# Substitutions in a minibinder against a *Tieghemiomyces parasiticus* protein

The target is the ribosomal protein/NADH dehydrogenase domain-containing protein of *Tieghemiomyces parasiticus*: MSLPLRVQKVVKNLITGPGAVALPKRVAEIAVQFPKKGGNITAKQFAETIVPRLQFSNPQVHFSVGRLGTGWDEGINVVFDDATQANIPVGDGNLEEVYKNFTEAVAEGPAPST

The starting design is a 71-residue minibinder: MSLEEMAKRAARVIVFSRERKDELSPEDQEMFDGFAREILLGEPKPGGKLSPEERAEVDELFDFFARLAAQ

Predicted starting complex, target first:
């Protein structure tokens, strides 16, 4: 396959599949924080496959990926434009479950206390 | 959006993924083979370690996108 066709295939891969969606405009930042130790690789899978697609479709959103650091909870952290946050834990969940919870969290925003 | 504009946006995404890989410990770096397989190579599912031929193809694509991002 020629280089121009391989480039087009890469673009197609970024615009199709989980994460190839427009996020609500109130989403400002997404931070994926891996657990320090454990058998659950779901956060890494999210960062490997979902985040690239989200970045392609949402260039206005700031993304960071790292091993659990200062200021972040483990899992997927969403920061909205009013500075409120949602945390989607990865726990023992699989990628499909975590992605579903992520999509619900960005659609609803931080859960109301009621 | 033109193919050139889409390719430049893709280049920024690909460079971001490589920069995050370079910051990881050696044991974590192997997990970015899933990015290479799914995004760069278009494999249906994650496989094992990349073959020498697959690594060469991935490196060629990355080099192209890195040069494009620098324009």

The site is largely helical. Target L3 to L14 presents aliphatic side chains beside basic R6 and K9, while K44 to S57 mixes charges with nonpolar A47, V51, P52 and F56. A target strand adds F63 and V65. All structures and binding outcomes described here are computed rather than measured. Each variant is compared with its parent, the best design so far.

## D28L/E57A/F64W

Binder D28 forms salt bridges with target K44 and R67, E57 pairs with target R6, and F64 lies against target L3 and V7. The binder carrying D28L/E57A/F64W is predicted to match the parent. Those salt bridges disappear, while L28 meets target F34 and W64 adds target P4, so nonpolar contact may offset lost charge pairing.

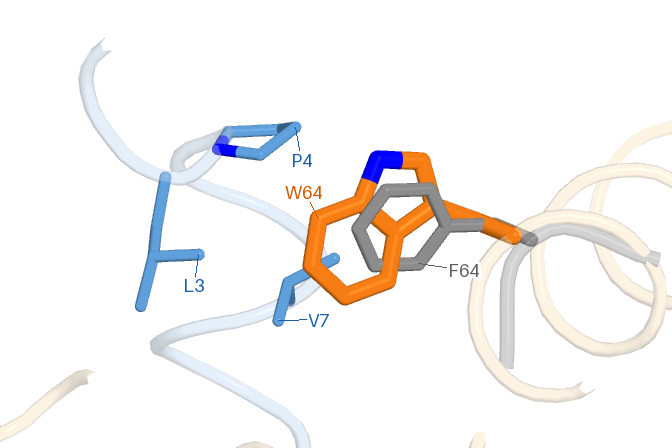
F64W beside target L3, P4 and V7, with the old side chain gray, the new one orange and target residues blue. Only one of the repeated predictions is pictured each time, with dashes for its possible hydrogen bonds; only those that persist from model to model count as bonds in the text.

## A7E/E60D

Binder A7 grazes target V7 and V11, and E60 pairs with target R6. Bearing A7E/E60D, the binder has unchanged predicted strength. E7 rests on target V7, and the shorter D60 keeps the salt bridge, which probably explains its tolerance.

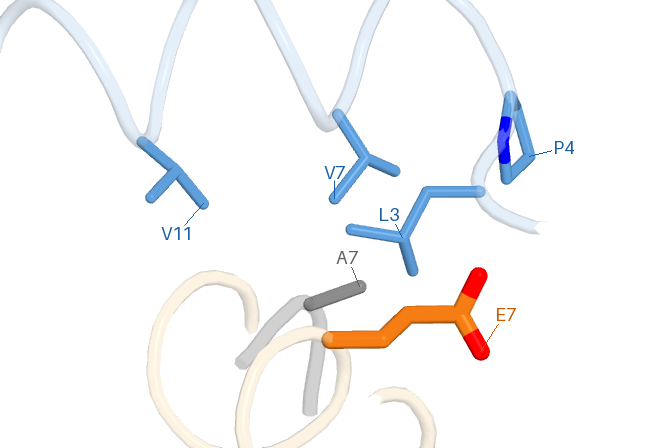
A7E near target V7 and V11.

## R9H/I39F

Binder R9 hydrogen-bonds to the backbone of target F56, while I39 contacts target L14 and R53 and bonds through its backbone to target N13. After R9H/I39F, predicted affinity falls. Both rings pack against the target, but both hydrogen bonds are lost, and either loss could be responsible.

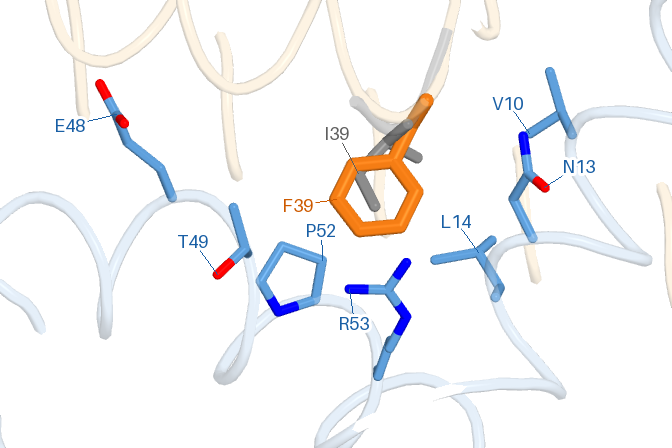
I39F among target N13, L14, T49, P52 and R53.

## S17F

Binder S17, in helix 1, only brushes target P52. The S17F variant is predicted to outperform the parent and replaces it. The ring lies against target A47, V51 and P52, probably burying a nonpolar patch that the small, polar serine leaves uncovered.

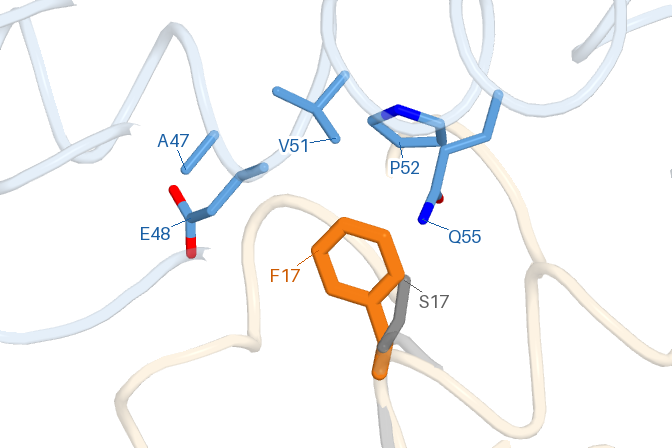
S17F with target A47, V51 and P52.

## R20M/F32Y

Binder R20 rests on target V65, and F32 scarcely reaches target E48. Bearing R20M/F32Y, the binder is expected to bind more strongly and becomes the parent. M20 keeps the valine contact, while Y32 has no stable partner. Methionine may suit valine better than charged arginine does, although neither substitution is tested alone.

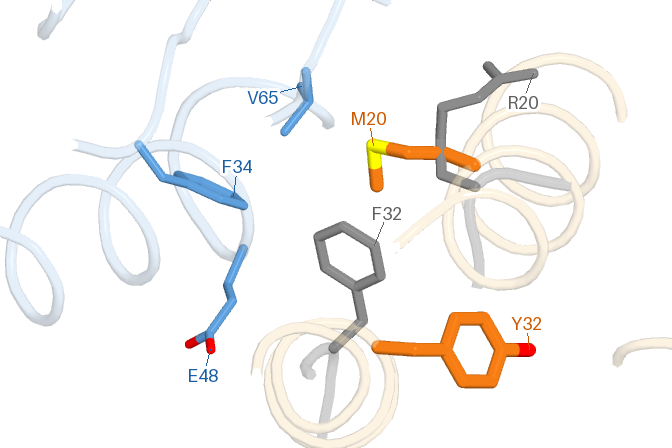
R20M/F32Y with target F34, E48 and V65.

## I39V/F64Y

Binder I39 contacts target N13, L14 and P52, and F64 covers target L3 and V7. After I39V/F64Y, computed affinity stays level. Both replacements preserve these contacts, including the backbone hydrogen bond, suggesting room for conservative changes.

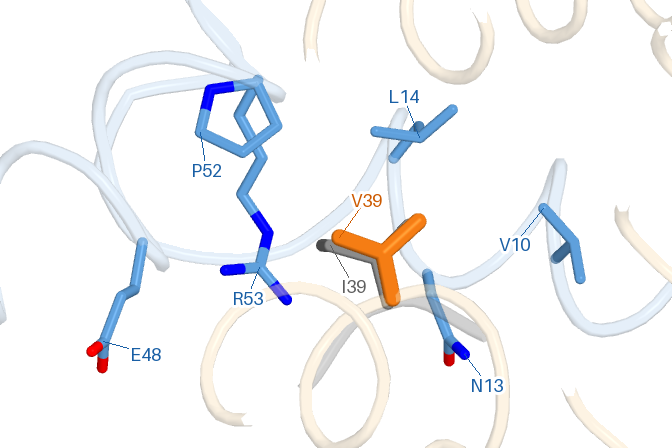
I39V with target N13, L14 and P52.

## R37K

Binder R37, in helix 2, makes no lasting target contact. The R37K variant matches the parent in predicted binding. Lysine keeps the charge and likewise finds no partner, presumably leaving the interface undisturbed.

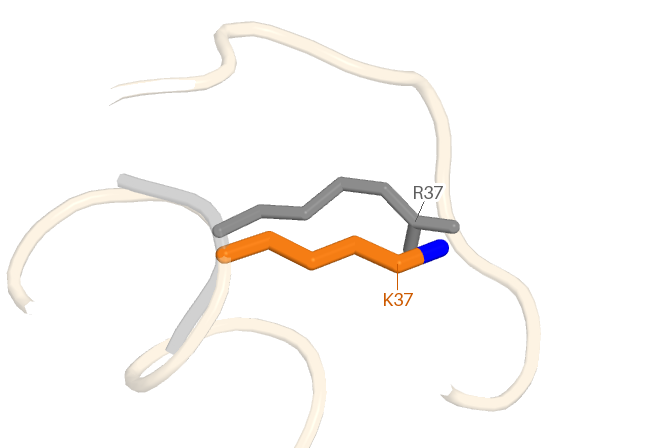
R37K, with no target residue near enough to draw.

## L3E/M6Q/A7L

In helix 1, binder L3 contacts target L3 and Q8, M6 contacts target V11 and F56, and A7 skims target L3, V7 and V11. Bearing L3E/M6Q/A7L, the binder has about the same modelled strength, so the parent stays. E3 and L7 make only marginal contact, but Q6 keeps both partners, perhaps because glutamine approximates methionine in length.

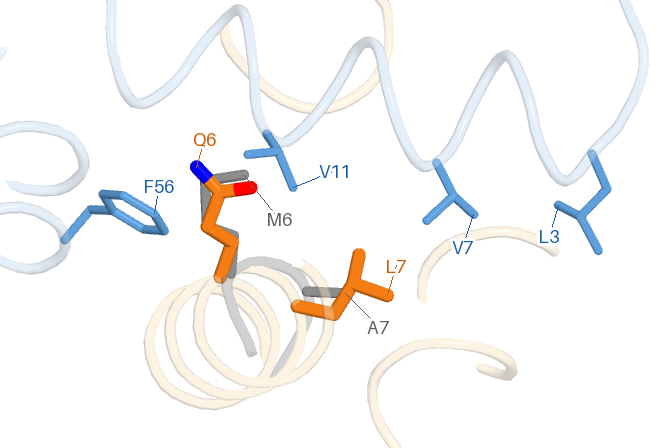
M6Q/A7L with target L3, V7, V11 and F56.

## M6Q/E38A/L41G

Binder M6 lies on target V11 and F56, E38 touches target T49 and pairs with target R53, and the L41 backbone bonds to target K9. After M6Q/E38A/L41G, predicted affinity drops. Q6 keeps its contacts, but the salt bridge and hydrogen bond vanish, and binder I39 leaves target L14 and P52. A loosened helix 2 is the likely cause.

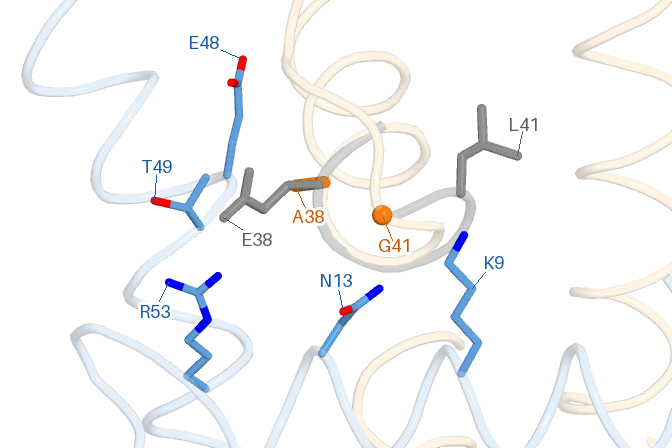
E38A/L41G with target K9, N13, T49 and R53.

## G42Y

Binder G42, in a loop, lightly touches target K9 and N13. The binder carrying G42Y is predicted to equal the parent. Tyrosine reaches target M1 and K9, but this contact, perhaps too exposed, brings no evident benefit.

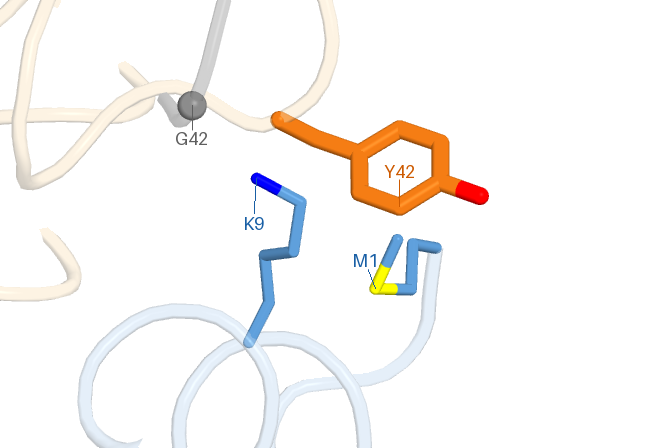
G42Y near target M1 and K9, with the old binder laid onto the new pose.

## E57D

Binder E57, in helix 3, rests against target R6. Bearing E57D, the binder is expected to bind with unchanged strength. D57 engages the same arginine through a backbone hydrogen bond, apparently an even exchange.

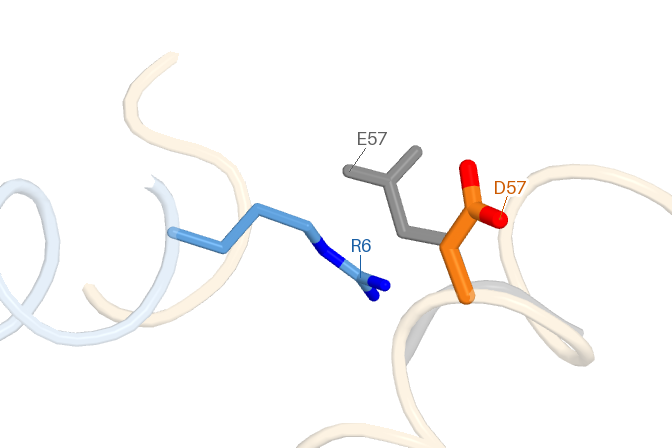
E57D beside target R6.

## L3N/M31P/G34A

Binder L3 contacts target L3 and Q8, while M31 lies on target E48 and G34 grazes it. After L3N/M31P/G34A, computed affinity declines. N3 bonds to the target M1 backbone and A34 meets target E48, but the binder shifts and its F17 loses target A47 and V51. P31, now almost out of contact, may distort helix 2 because proline lacks a backbone hydrogen-bond donor.

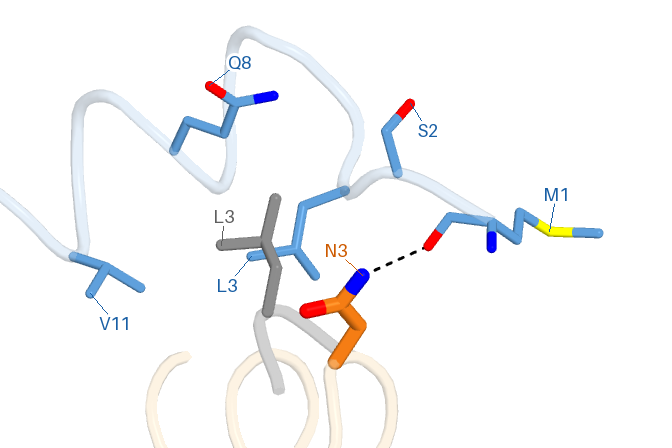
L3N with target M1, L3 and Q8.

## F16I/M31K/F35K

Binder F16 spans target Q55, F63 and V65, M31 contacts target E48, and F35 covers target P52. The F16I/M31K/F35K variant falls far below the parent in predicted binding. I16 retains only target Q55, neither lysine packs firmly, and the binder moves. Losing two aromatic rings while adding charge near nonpolar surface is a plausible cause.

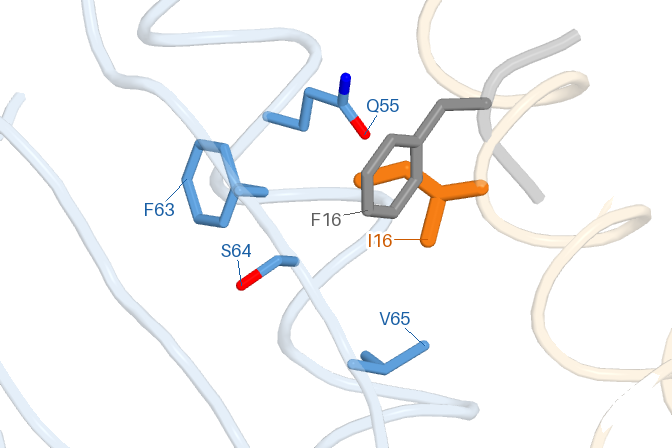
F16I with target Q55, F63 and V65.

## R9A/L24V/E30K

Binder R9 bonds to the target F56 backbone and lies along target F56 and P59. Binder L24 skims target F34, V65 and G66, and E30 skims target E48. Bearing R9A/L24V/E30K, the binder is predicted to bind far less strongly. A9 loses the hydrogen bond and target P59, while V24 and K30 make little or no contact. Removing arginine seems the likeliest cause, though it is not isolated.

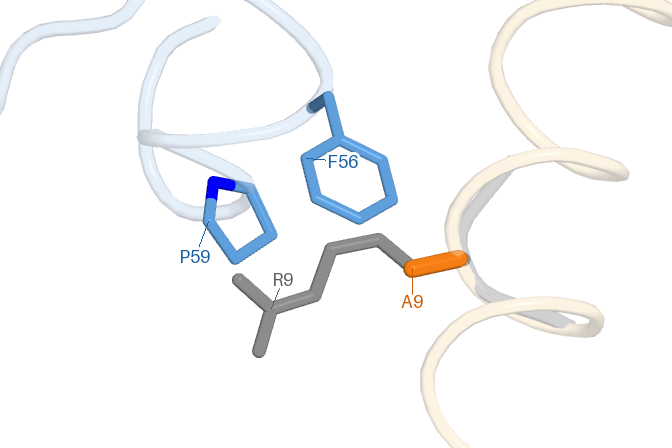
R9A with target F56 and P59.

## E38V/F65M

Binder E38 touches target T49 and pairs with target R53, and F65 covers target V7 and V10. After E38V/F65M, modelled affinity is on a par with the parent. V38 keeps target T49, and M65 keeps both valines. The salt bridge thus appears dispensable when packing survives.

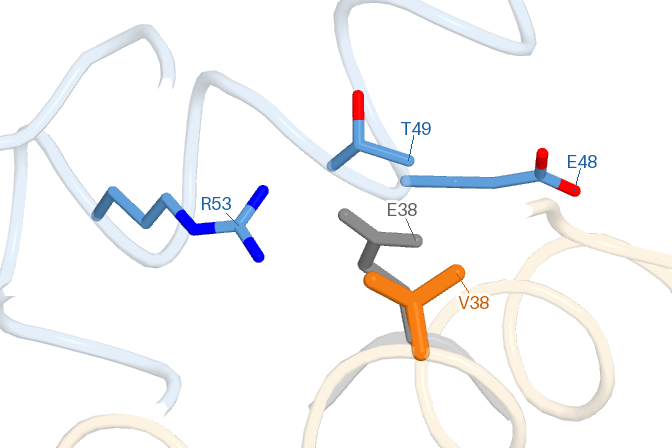
E38V with target E48, T49 and R53.

## G34A/L61G/F64I

Binder G34 grazes target E48, L61 contacts target R6, and F64 contacts target L3 and V7. The binder carrying G34A/L61G/F64I is predicted to underperform the parent by a wide margin. A34 meets target E48, G61 nearly loses contact, and I64 switches to target R6. Glycine may both leave a cavity and destabilize helix 3.

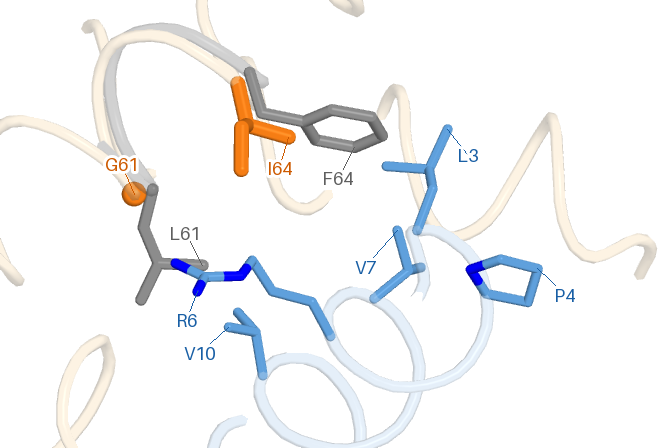
L61G/F64I with target L3, R6, V7 and V10.

## F16N/G34A/F65Y

Binder F16 spans target Q55, F63 and V65, G34 borders target E48, and F65 covers target V7 and V10. Bearing F16N/G34A/F65Y, the binder is expected to bind much more weakly. A34 again meets target E48, but N16 only brushes target Q55, and Y65 loses target V7. Added polarity probably suits these largely nonpolar patches poorly.

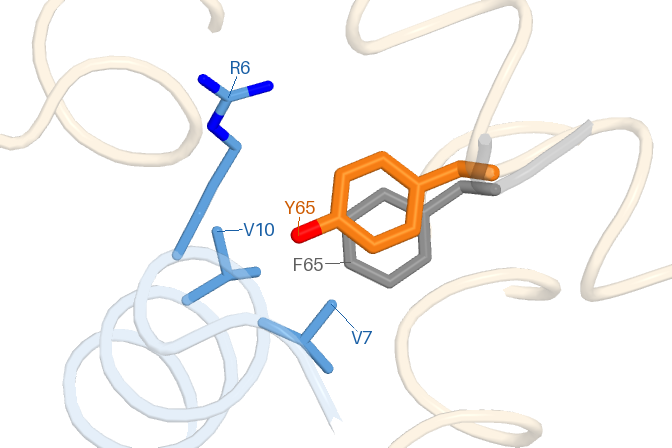
F65Y with target R6, V7 and V10.

## M6Q/A7L/K21F

Binder M6 contacts target V11 and F56, A7 skims target L3, V7 and V11, and K21 has no stable partner. After M6Q/A7L/K21F, predicted affinity rises, and this variant becomes the parent. Q6 keeps both contacts, L7 remains marginal and F21 makes none consistently, while binder E30 gains a salt bridge to target K44. The neutral L3E/M6Q/A7L result points to K21F or to retaining binder L3, but the contacts offer no clear explanation.

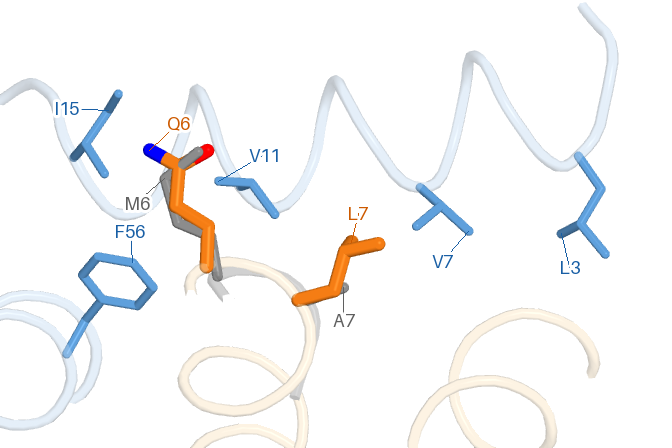
M6Q/A7L with target V7, V11, I15 and F56.

## R9F/G34A/F35L

Binder R9 bonds to the target F56 backbone, G34 borders target E48, and F35 covers target P52. The R9F/G34A/F35L variant is predicted to trail the parent greatly. F9 lies on target F56 and P59 without the hydrogen bond, A34 meets target E48, and L35 keeps target P52. The missing bond may matter, as may crowding by alanine.

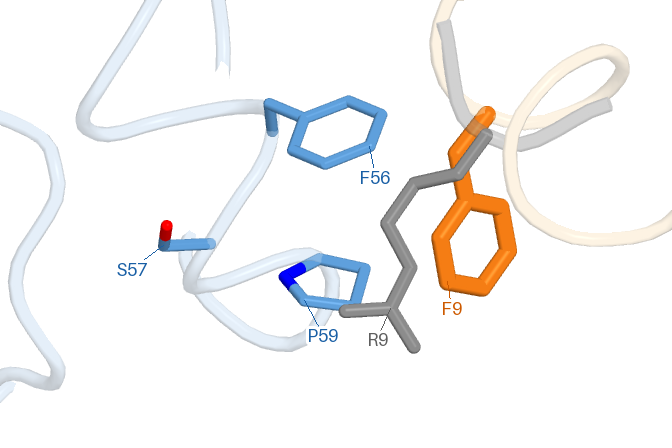
R9F with target F56, S57 and P59.

## The final design and the preferences of the target

The best design carries M6Q/A7L/S17F/R20M/K21F/F32Y and is predicted to bind far better than the start, with a confidently modelled interface: MSLEEQLKRAARVIVFFREMFDELSPEDQEMYDGFAREILLGEPKPGGKLSPEERAEVDELFDFFARLAAQ

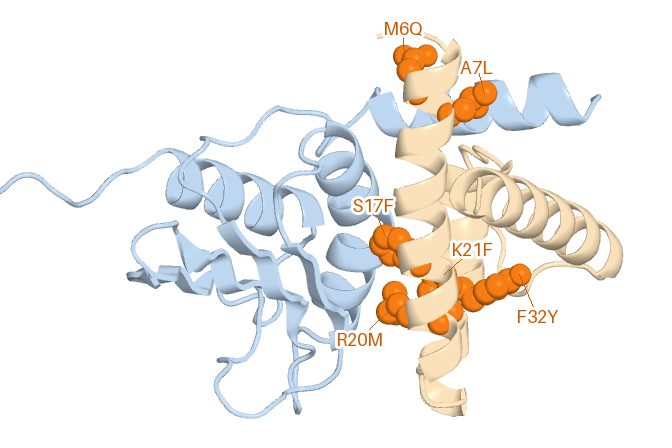
The final complex, with the target pale blue, the binder pale orange and side chains that differ from the start as orange spheres.

The predictions favor a nonpolar face on binder helix 1, with F17 over target A47, V51 and P52, F16 against target Q55, F63 and V65, and M20 beside target V65. Only S17F is shown to help on its own. They also favor arginine at binder position 9, since every variant replacing it loses the bond to the target F56 backbone and fares worse.

In helices 2 and 3, the favored designs keep hydrophobic side chains at binder positions 35 and 39 around target P52 and L14, and at 61, 64 and 65 along target R6, V7 and V10. They also retain backbone bonds to target K9 and N13, whereas the salt bridges from binder D28, E38 and E57 appear replaceable.

The predictions disfavor smaller side chains at binder position 16, proline or lysine at 31, lysine at 35, and glycine at 41 or 61. Every variant containing G34A also fares worse. These cautions all rest on combined substitutions, so their individual costs remain uncertain.